# A nanobody against a clostridial anti-sigma factor antagonist

Our target was an anti-sigma factor antagonist from Clostridia, possibly a single domain of it: MSGELNIKEENLGDSIEVYLDGEVDIYTSQRLKDKLYGIIEKNQLDLRINCRDLSYIDSTGLGIFVGALKKAKQNGKSIYISELKENIKKLFMITGLDKLFIIEE

We began with this nanobody: QVQLVESGGGLVQPGGSLRLSCVDSRSFTSTLVKNWYRQAPGKERELVAALFGLDFALYADSVKGRFTISRDNAKNTVYLQMRDLKPEDTAVYYCNLLDPRTLRDSPWGQGTQVTVSS

Folding the sequences together gives this model.
Amino acid sequence: MSGELNIKEENLGDSIEVYLDGEVDIYTSQRLKDKLYGIIEKNQLDLRINCRDLSYIDSTGLGIFVGALKKAKQNGKSIYISELKENIKKLFMITGLDKLFIIEE
Amino acid sequence: QVQLVESGGGLVQPGGSLRLSCVDSRSFTSTLVKNWYRQAPGKERELVAALFGLDFALYADSVKGRFTISRDNAKNTVYLQMRDLKPEDTAVYYCNLLDPRTLRDSPWGQGTQVTVSS
Repeated sequence: MSGELNIKEENLGDSIEVYLDGEVDIYTSQRLKDKLYGIIEKNQLDLRINCRDLSYIDSTGLGIFVGALKKAKQNGKSIYISELKENIKKLFMITGLDKLFIIEE
Repeated sequence: QVQLVESGGGLVQPGGSLRLSCVDSRSFTSTLVKNWYRQAPGKERELVAALFGLDFALYADSVKGRFTISRDNAKNTVYLQMRDLKPEDTAVYYCNLLDPRTLRDSPWGQGTQVTVSS
């Protein structure tokens, strides 16, 4: 059964870093949404999403990322995405999301 | 073999509006990225709009503010509402479903022709 996602949060002082481990799908997307949106609403810092251990994300998950970016932009902040696996980076490129987020190696 | 069926194109004057529809016999789900592409004569196919999940949309700069992508999952239909049409919007429009697990597009349908001329 898919639907396992672990989310860790670290305050770096000038940004919040979130580590995603697992899969984002219909079973885990609400947890991701609650976590990311909560972080953005609670503070006025840039959000960094480390995706080294992110193995899958579907259209709902991508939508949550877009929604998070829109919220961050309302406060003049950006979202950085790092360490995307090759297939997920291709997904960002195919959908044009690589031009909206700040993609780091 | 499953094919997407596009409809709603036609001949329209500059400034006019059209609503394109795309129907797939498979059940639409929130897991797929729903896209509209267009291809003008002599040009490569280009992404026009993408719909993520239920309601998060992105658009090519050339159509922002004029086009709206939406969906009706109960009817297995994706729409492209086009307003303020310009001659440069003339193209065959295709819808497409992208599966994030395989990174593969659905098979291309025949598309629907949109022609904008006075």

The site spanned the target's loop at Y56 and D58, the helix running on from S59, and a second helical stretch that included L91, T95 and L97. All three of the nanobody's binding loops, CDR1 to CDR3, touched it. Numbering here runs sequentially along each chain, without an antibody scheme.

Every structure and binding effect here was computed, not measured. Each mutant was built on the best design so far, which I'll call the parent.

## CDR3 and the nonpolar patch

Let's start with P100->M + R101->D, which modeling suggested would greatly loosen binding. In the parent's CDR3, P100 lay against target D58 and L91, and R101 against target Y56. The mutant had no reliable docked position. It had given up a rigid ring and reversed a charge, and we couldn't apportion the blame.

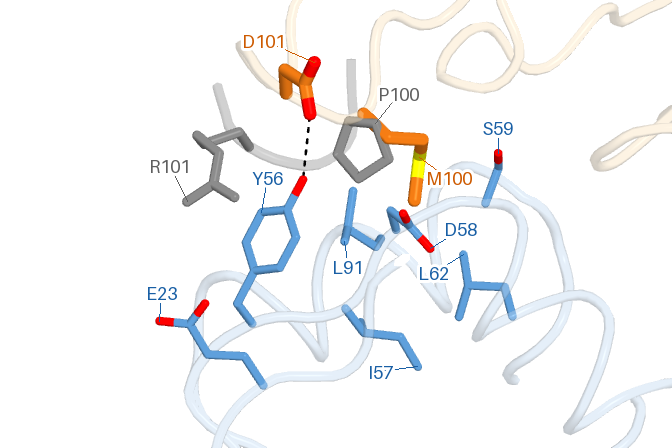
P100->M + R101->D near target Y56, D58 and L91, with old side chains gray, new ones orange and target residues blue. Dashes in these pictures mark polar contacts in a single prediction; the description keeps to bonds found in a majority of the models.

With V33->A, the hold on the target was expected to weaken sharply. This CDR1 valine rested on target S59 and T95, whereas alanine only grazed S59. The missing methyl groups probably left a gap.

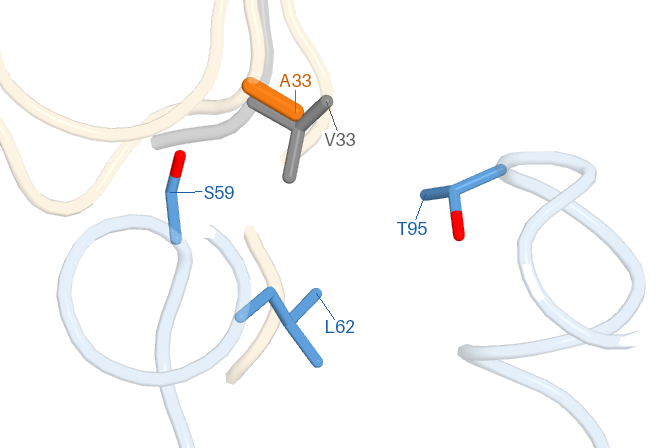
V33->A beside target S59, L62 and T95.

After P100->F, the predicted grip was far looser. Proline's fit against target D58 and L91 gave way to a complex that couldn't be placed with confidence. Perhaps the loop needed proline's compact shape or its restraint on the backbone.

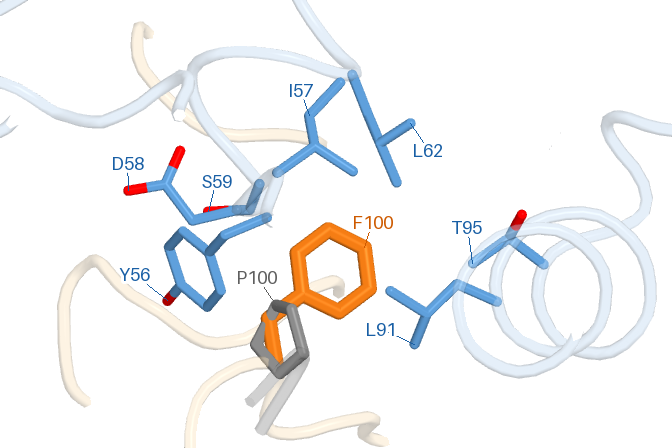
P100->F near target D58 and L91.

F52->N was a probable major impairment. In CDR2, the phenylalanine sat on target L62, T95 and L97, and with asparagine no dependable arrangement emerged. A small polar amide was presumably poor cover for that largely nonpolar patch.

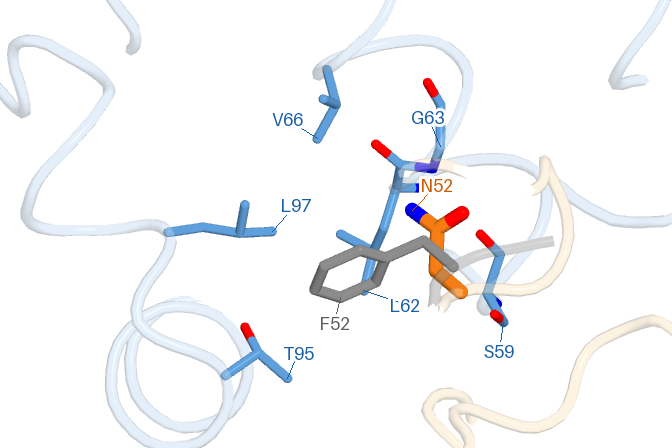
F52->N, overlaid on the parent's pose, near target L62, T95 and L97.

For L58->G + L98->F, the model pointed to much weaker binding. The binder's L58, in CDR2, had touched target L97 and L100, while its L98, in CDR3, had touched target I94. With one side chain removed and the other enlarged, the docking became uncertain, and either change could have been responsible.

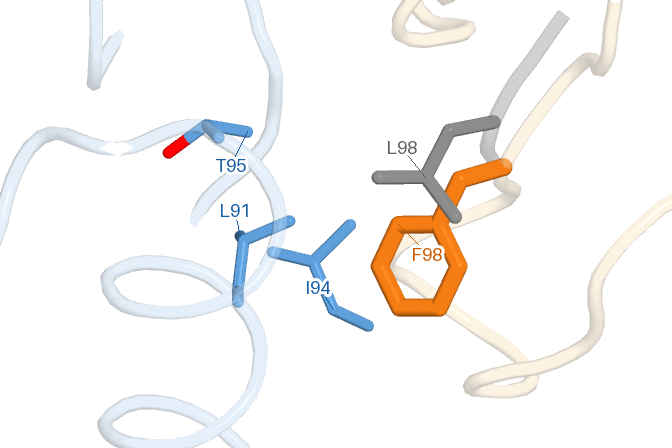
L98->F near target L91, I94 and T95.

## The polar contacts and the surface between them

When S30->D was applied, binding was expected to stay about the same. This CDR1 serine made backbone and side-chain hydrogen bonds with target T60, while aspartate merely brushed target S59 and T60. Those bonds apparently contributed little on balance, and we kept the parent.

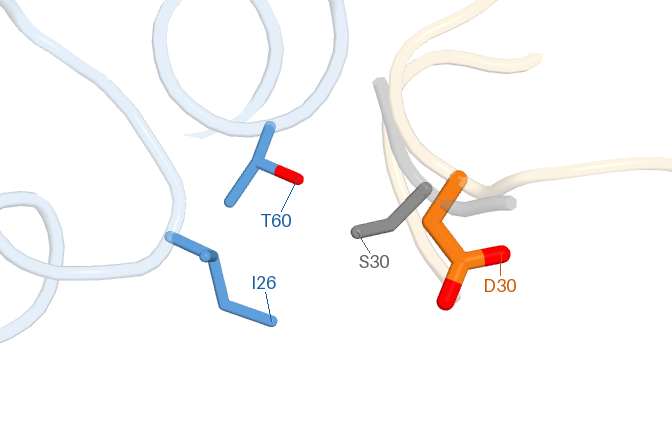
S30->D beside target I26 and T60.

The R101->F mutant's modeled grip was looser than the parent's. Phenylalanine still leaned on target Y56, as arginine had, so that contact didn't explain the decline. Arginine's positive charge may have mattered.

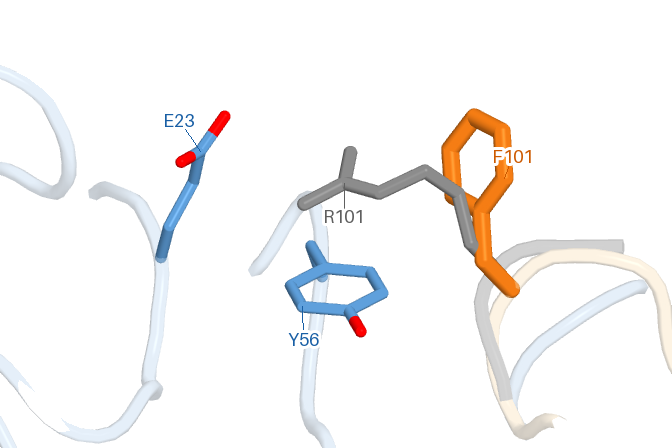
R101->F with target E23 and Y56.

F52->Y was a likely large setback. Tyrosine kept target L62 and L97, reached G63 and V66, and hydrogen-bonded to the backbone of T95. Elsewhere, binder A57 gained a hydrogen bond to target K70, but binder S30 lost its backbone pairing with target T60, and binder L58 left target L97. Accommodating the polar hydroxyl may have cost more than the new contacts repaid.

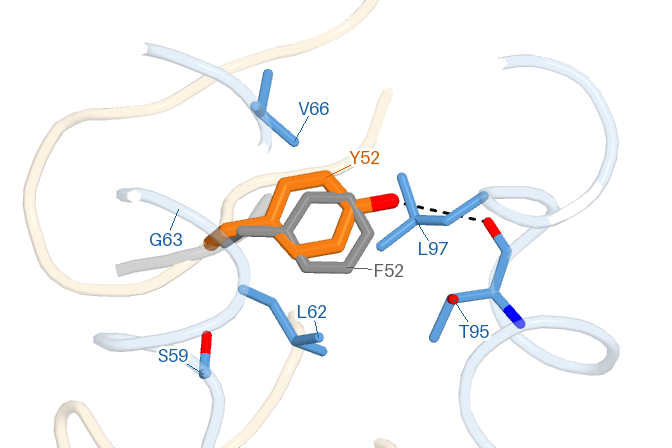
F52->Y among target L62, G63, V66, T95 and L97.

The modeled complex suggested that R101->M loosened binding. Methionine also preserved the contact with target Y56. Since neither an aromatic ring nor a flexible neutral chain matched arginine, its charged tip looked increasingly useful.

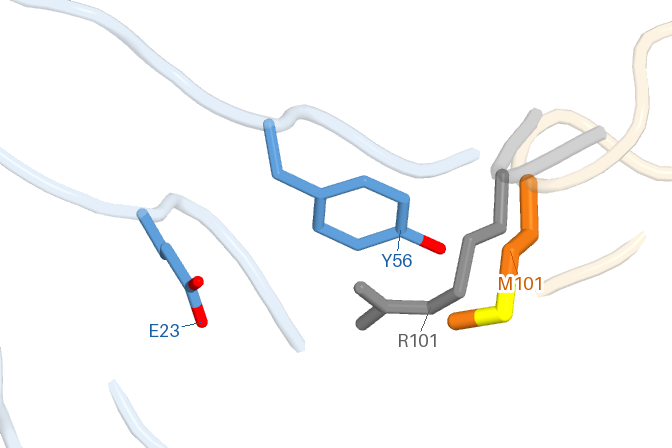
R101->M with target E23 and Y56.

## CDR2 along the helix

With F52->T, binding was predicted to weaken drastically. Where phenylalanine had covered target L62, T95 and L97, threonine yielded no trustworthy complex. It was probably too short and too polar for that spot.

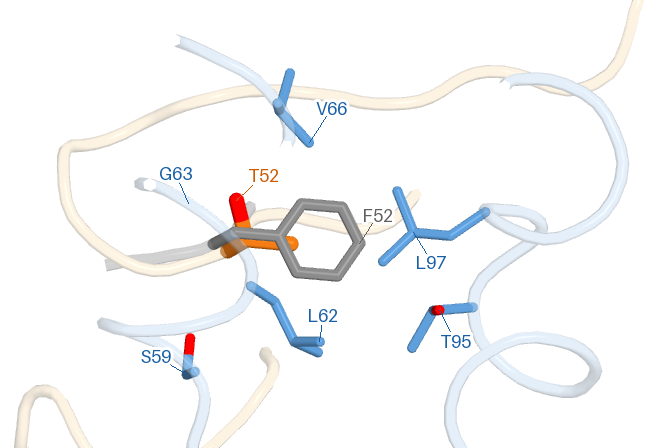
F52->T near target L62, T95 and L97.

F52->H + G53->R left the computed grip far looser. The parent had F52 on the nonpolar patch and the backbone of G53 hydrogen-bonded to target S59, but the mutant found no convincing position. Histidine's polarity, arginine's bulk or both could have been at fault.

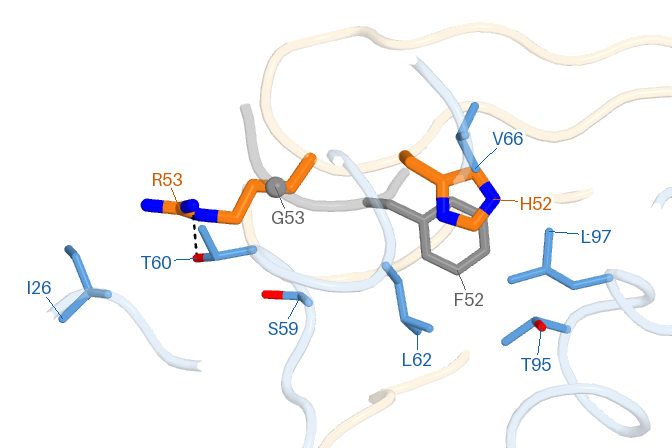
F52->H + G53->R near target S59, L62, T95 and L97.

F56->I was a probable improvement. This CDR2 phenylalanine lay along target G63, V66 and G67, and isoleucine kept the first two. Binder F52 now reached target G63, binder A57 hydrogen-bonded through its backbone to target K70, and binder L58 traded target L97 for V66. The smaller side chain may have let the loop settle against the helix. This mutant became the parent.

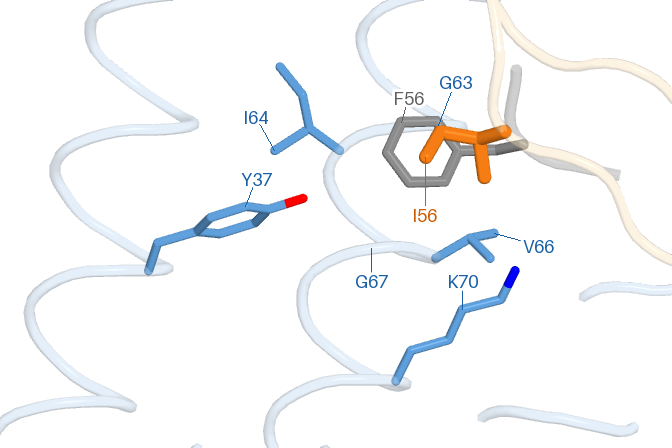
F56->I along target G63, V66, G67 and K70.

For F52->E + P100->I, modeling indicated a severe loss of binding. Binder F52 had been touching target L62, G63, V66, T95 and L97, and binder P100 target D58 and L91. No credible docking survived. A charge on the nonpolar patch and the loss of proline were both plausible causes.

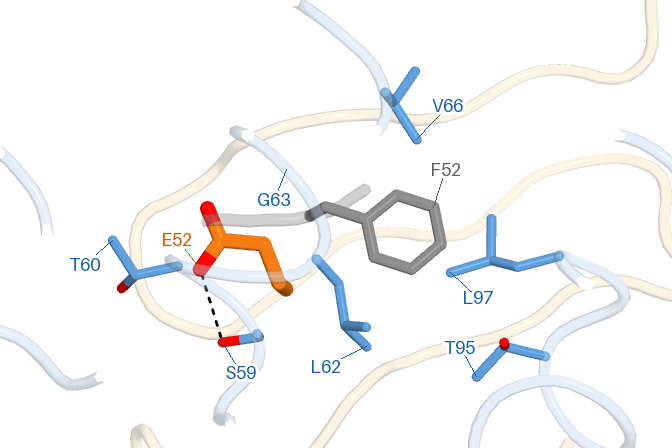
The F52->E change near target L62, G63, V66, T95 and L97.

## Around the target's S59

When T31->S was applied, binding was expected to strengthen. Like threonine, this CDR1 serine sat against target D58 and paired its backbone with that of target S59. The contacts therefore offered no explanation, though dropping a methyl group might have eased a tight fit. We carried it forward alongside F56->I.

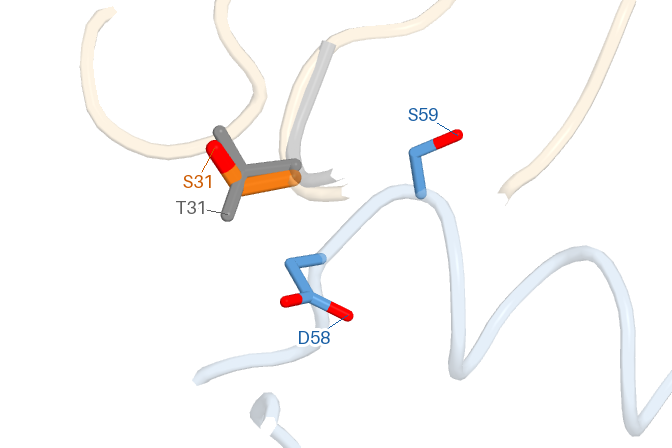
T31->S beside target D58 and S59.

The G53->K mutant's predicted hold was much weaker. Glycine's backbone had hydrogen-bonded to target S59, and with lysine the complex could no longer be placed reliably. So close an approach probably left no room for a long side chain, which would also fit the earlier result with arginine.

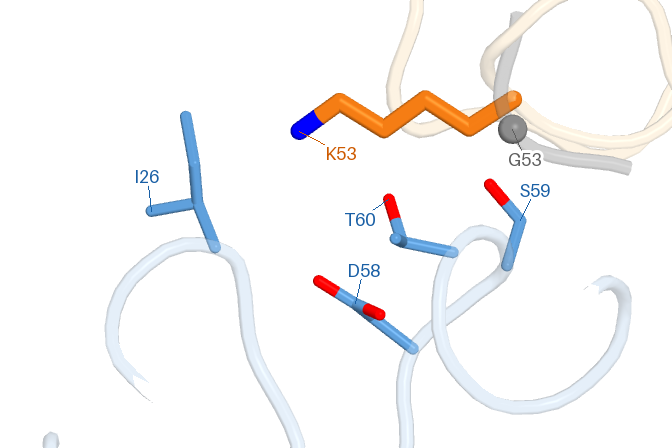
G53->K near target D58, S59 and T60.

P100->R was, by prediction, a heavy loss. Arginine exchanged proline's packing on target D58 and L91 for a hydrogen bond to target Y56. Meanwhile, binder R101 lost target Y56, binder S31 lost target D58, and binder S30 lost a hydrogen bond to target T60. Proline had apparently helped keep its neighbors seated.

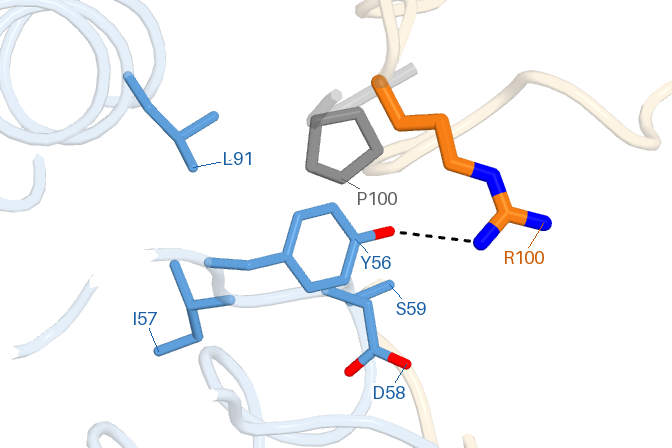
P100->R near target Y56, D58 and L91.

The modeled complex suggested that L32->H + F52->L tightened binding. In CDR1, histidine retained leucine's backbone hydrogen bond to target S59. At binder position 52, leucine kept target L62, G63 and L97 but let go of T95. Binder L54 gained target K33 and I64, binder L58 returned to target L97 while leaving V66 and L100, and binder S30 lost a hydrogen bond to target T60. A smaller, still nonpolar residue at 52 may have let CDR2 reseat, but neither change was tested alone. We kept both.

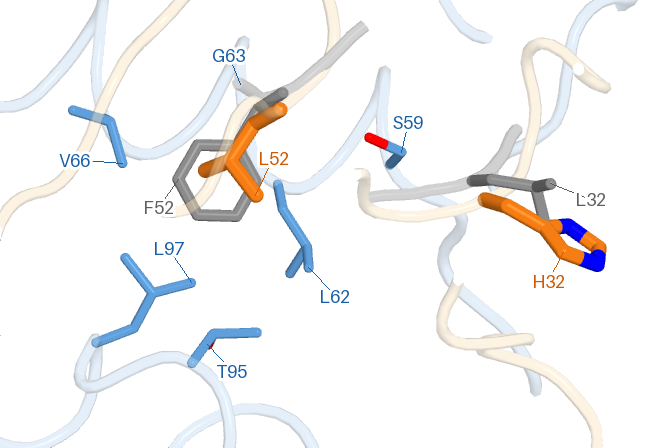
F52->L + L32->H with target S59, L62, G63 and L97.

## What the target wants

That mutant was the best overall. It carried T31->S + L32->H + F52->L + F56->I, had a confidently modeled interface, and was predicted to bind far better than the starting nanobody.

Its sequence was: QVQLVESGGGLVQPGGSLRLSCVDSRSFTSSHVKNWYRQAPGKERELVAALLGLDIALYADSVKGRFTISRDNAKNTVYLQMRDLKPEDTAVYYCNLLDPRTLRDSPWGQGTQVTVSS

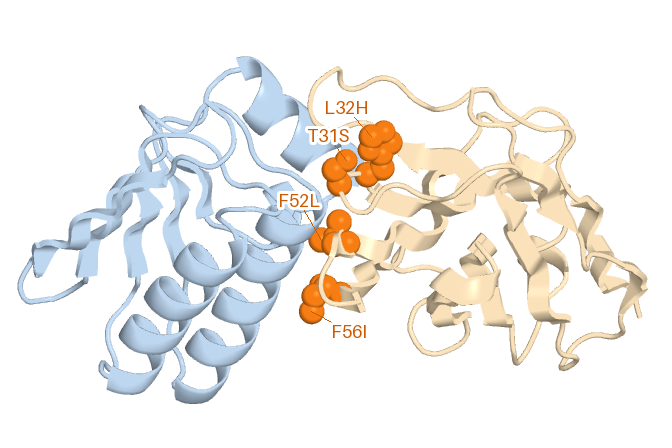
The final complex, with the target pale blue, the binder pale orange and the changed side chains as orange spheres.

So what did the predictions favor? First came a nonpolar CDR2, with binder L52, L54, I56 and L58 spread across target L62, G63, I64, V66 and L97. Isoleucine beat phenylalanine at 56. Position 52 accepted phenylalanine or, together with H32, leucine, while every mutant with a polar group there fared much worse.

Second, they favored a close fit around target S59, held by the backbones of binder residues 31, 32 and 53. That meant serine over threonine at 31, glycine at 53, and valine's bulk beside them at 33. Binder position 30 was more forgiving and tolerated aspartate.

Third, they favored the original CDR3, with L98 on target I94, P100 on target D58 and L91, and L103 on target N87, K90 and L91. Binder R101 rested on target Y56 and, in the final model, formed a salt bridge with target E23, a plausible reason why neutral replacements fell short.

The changes to avoid, by these predictions, were adding polarity at binder position 52, shrinking V33, putting a long side chain at 53, replacing P100 and removing the positive charge at 101.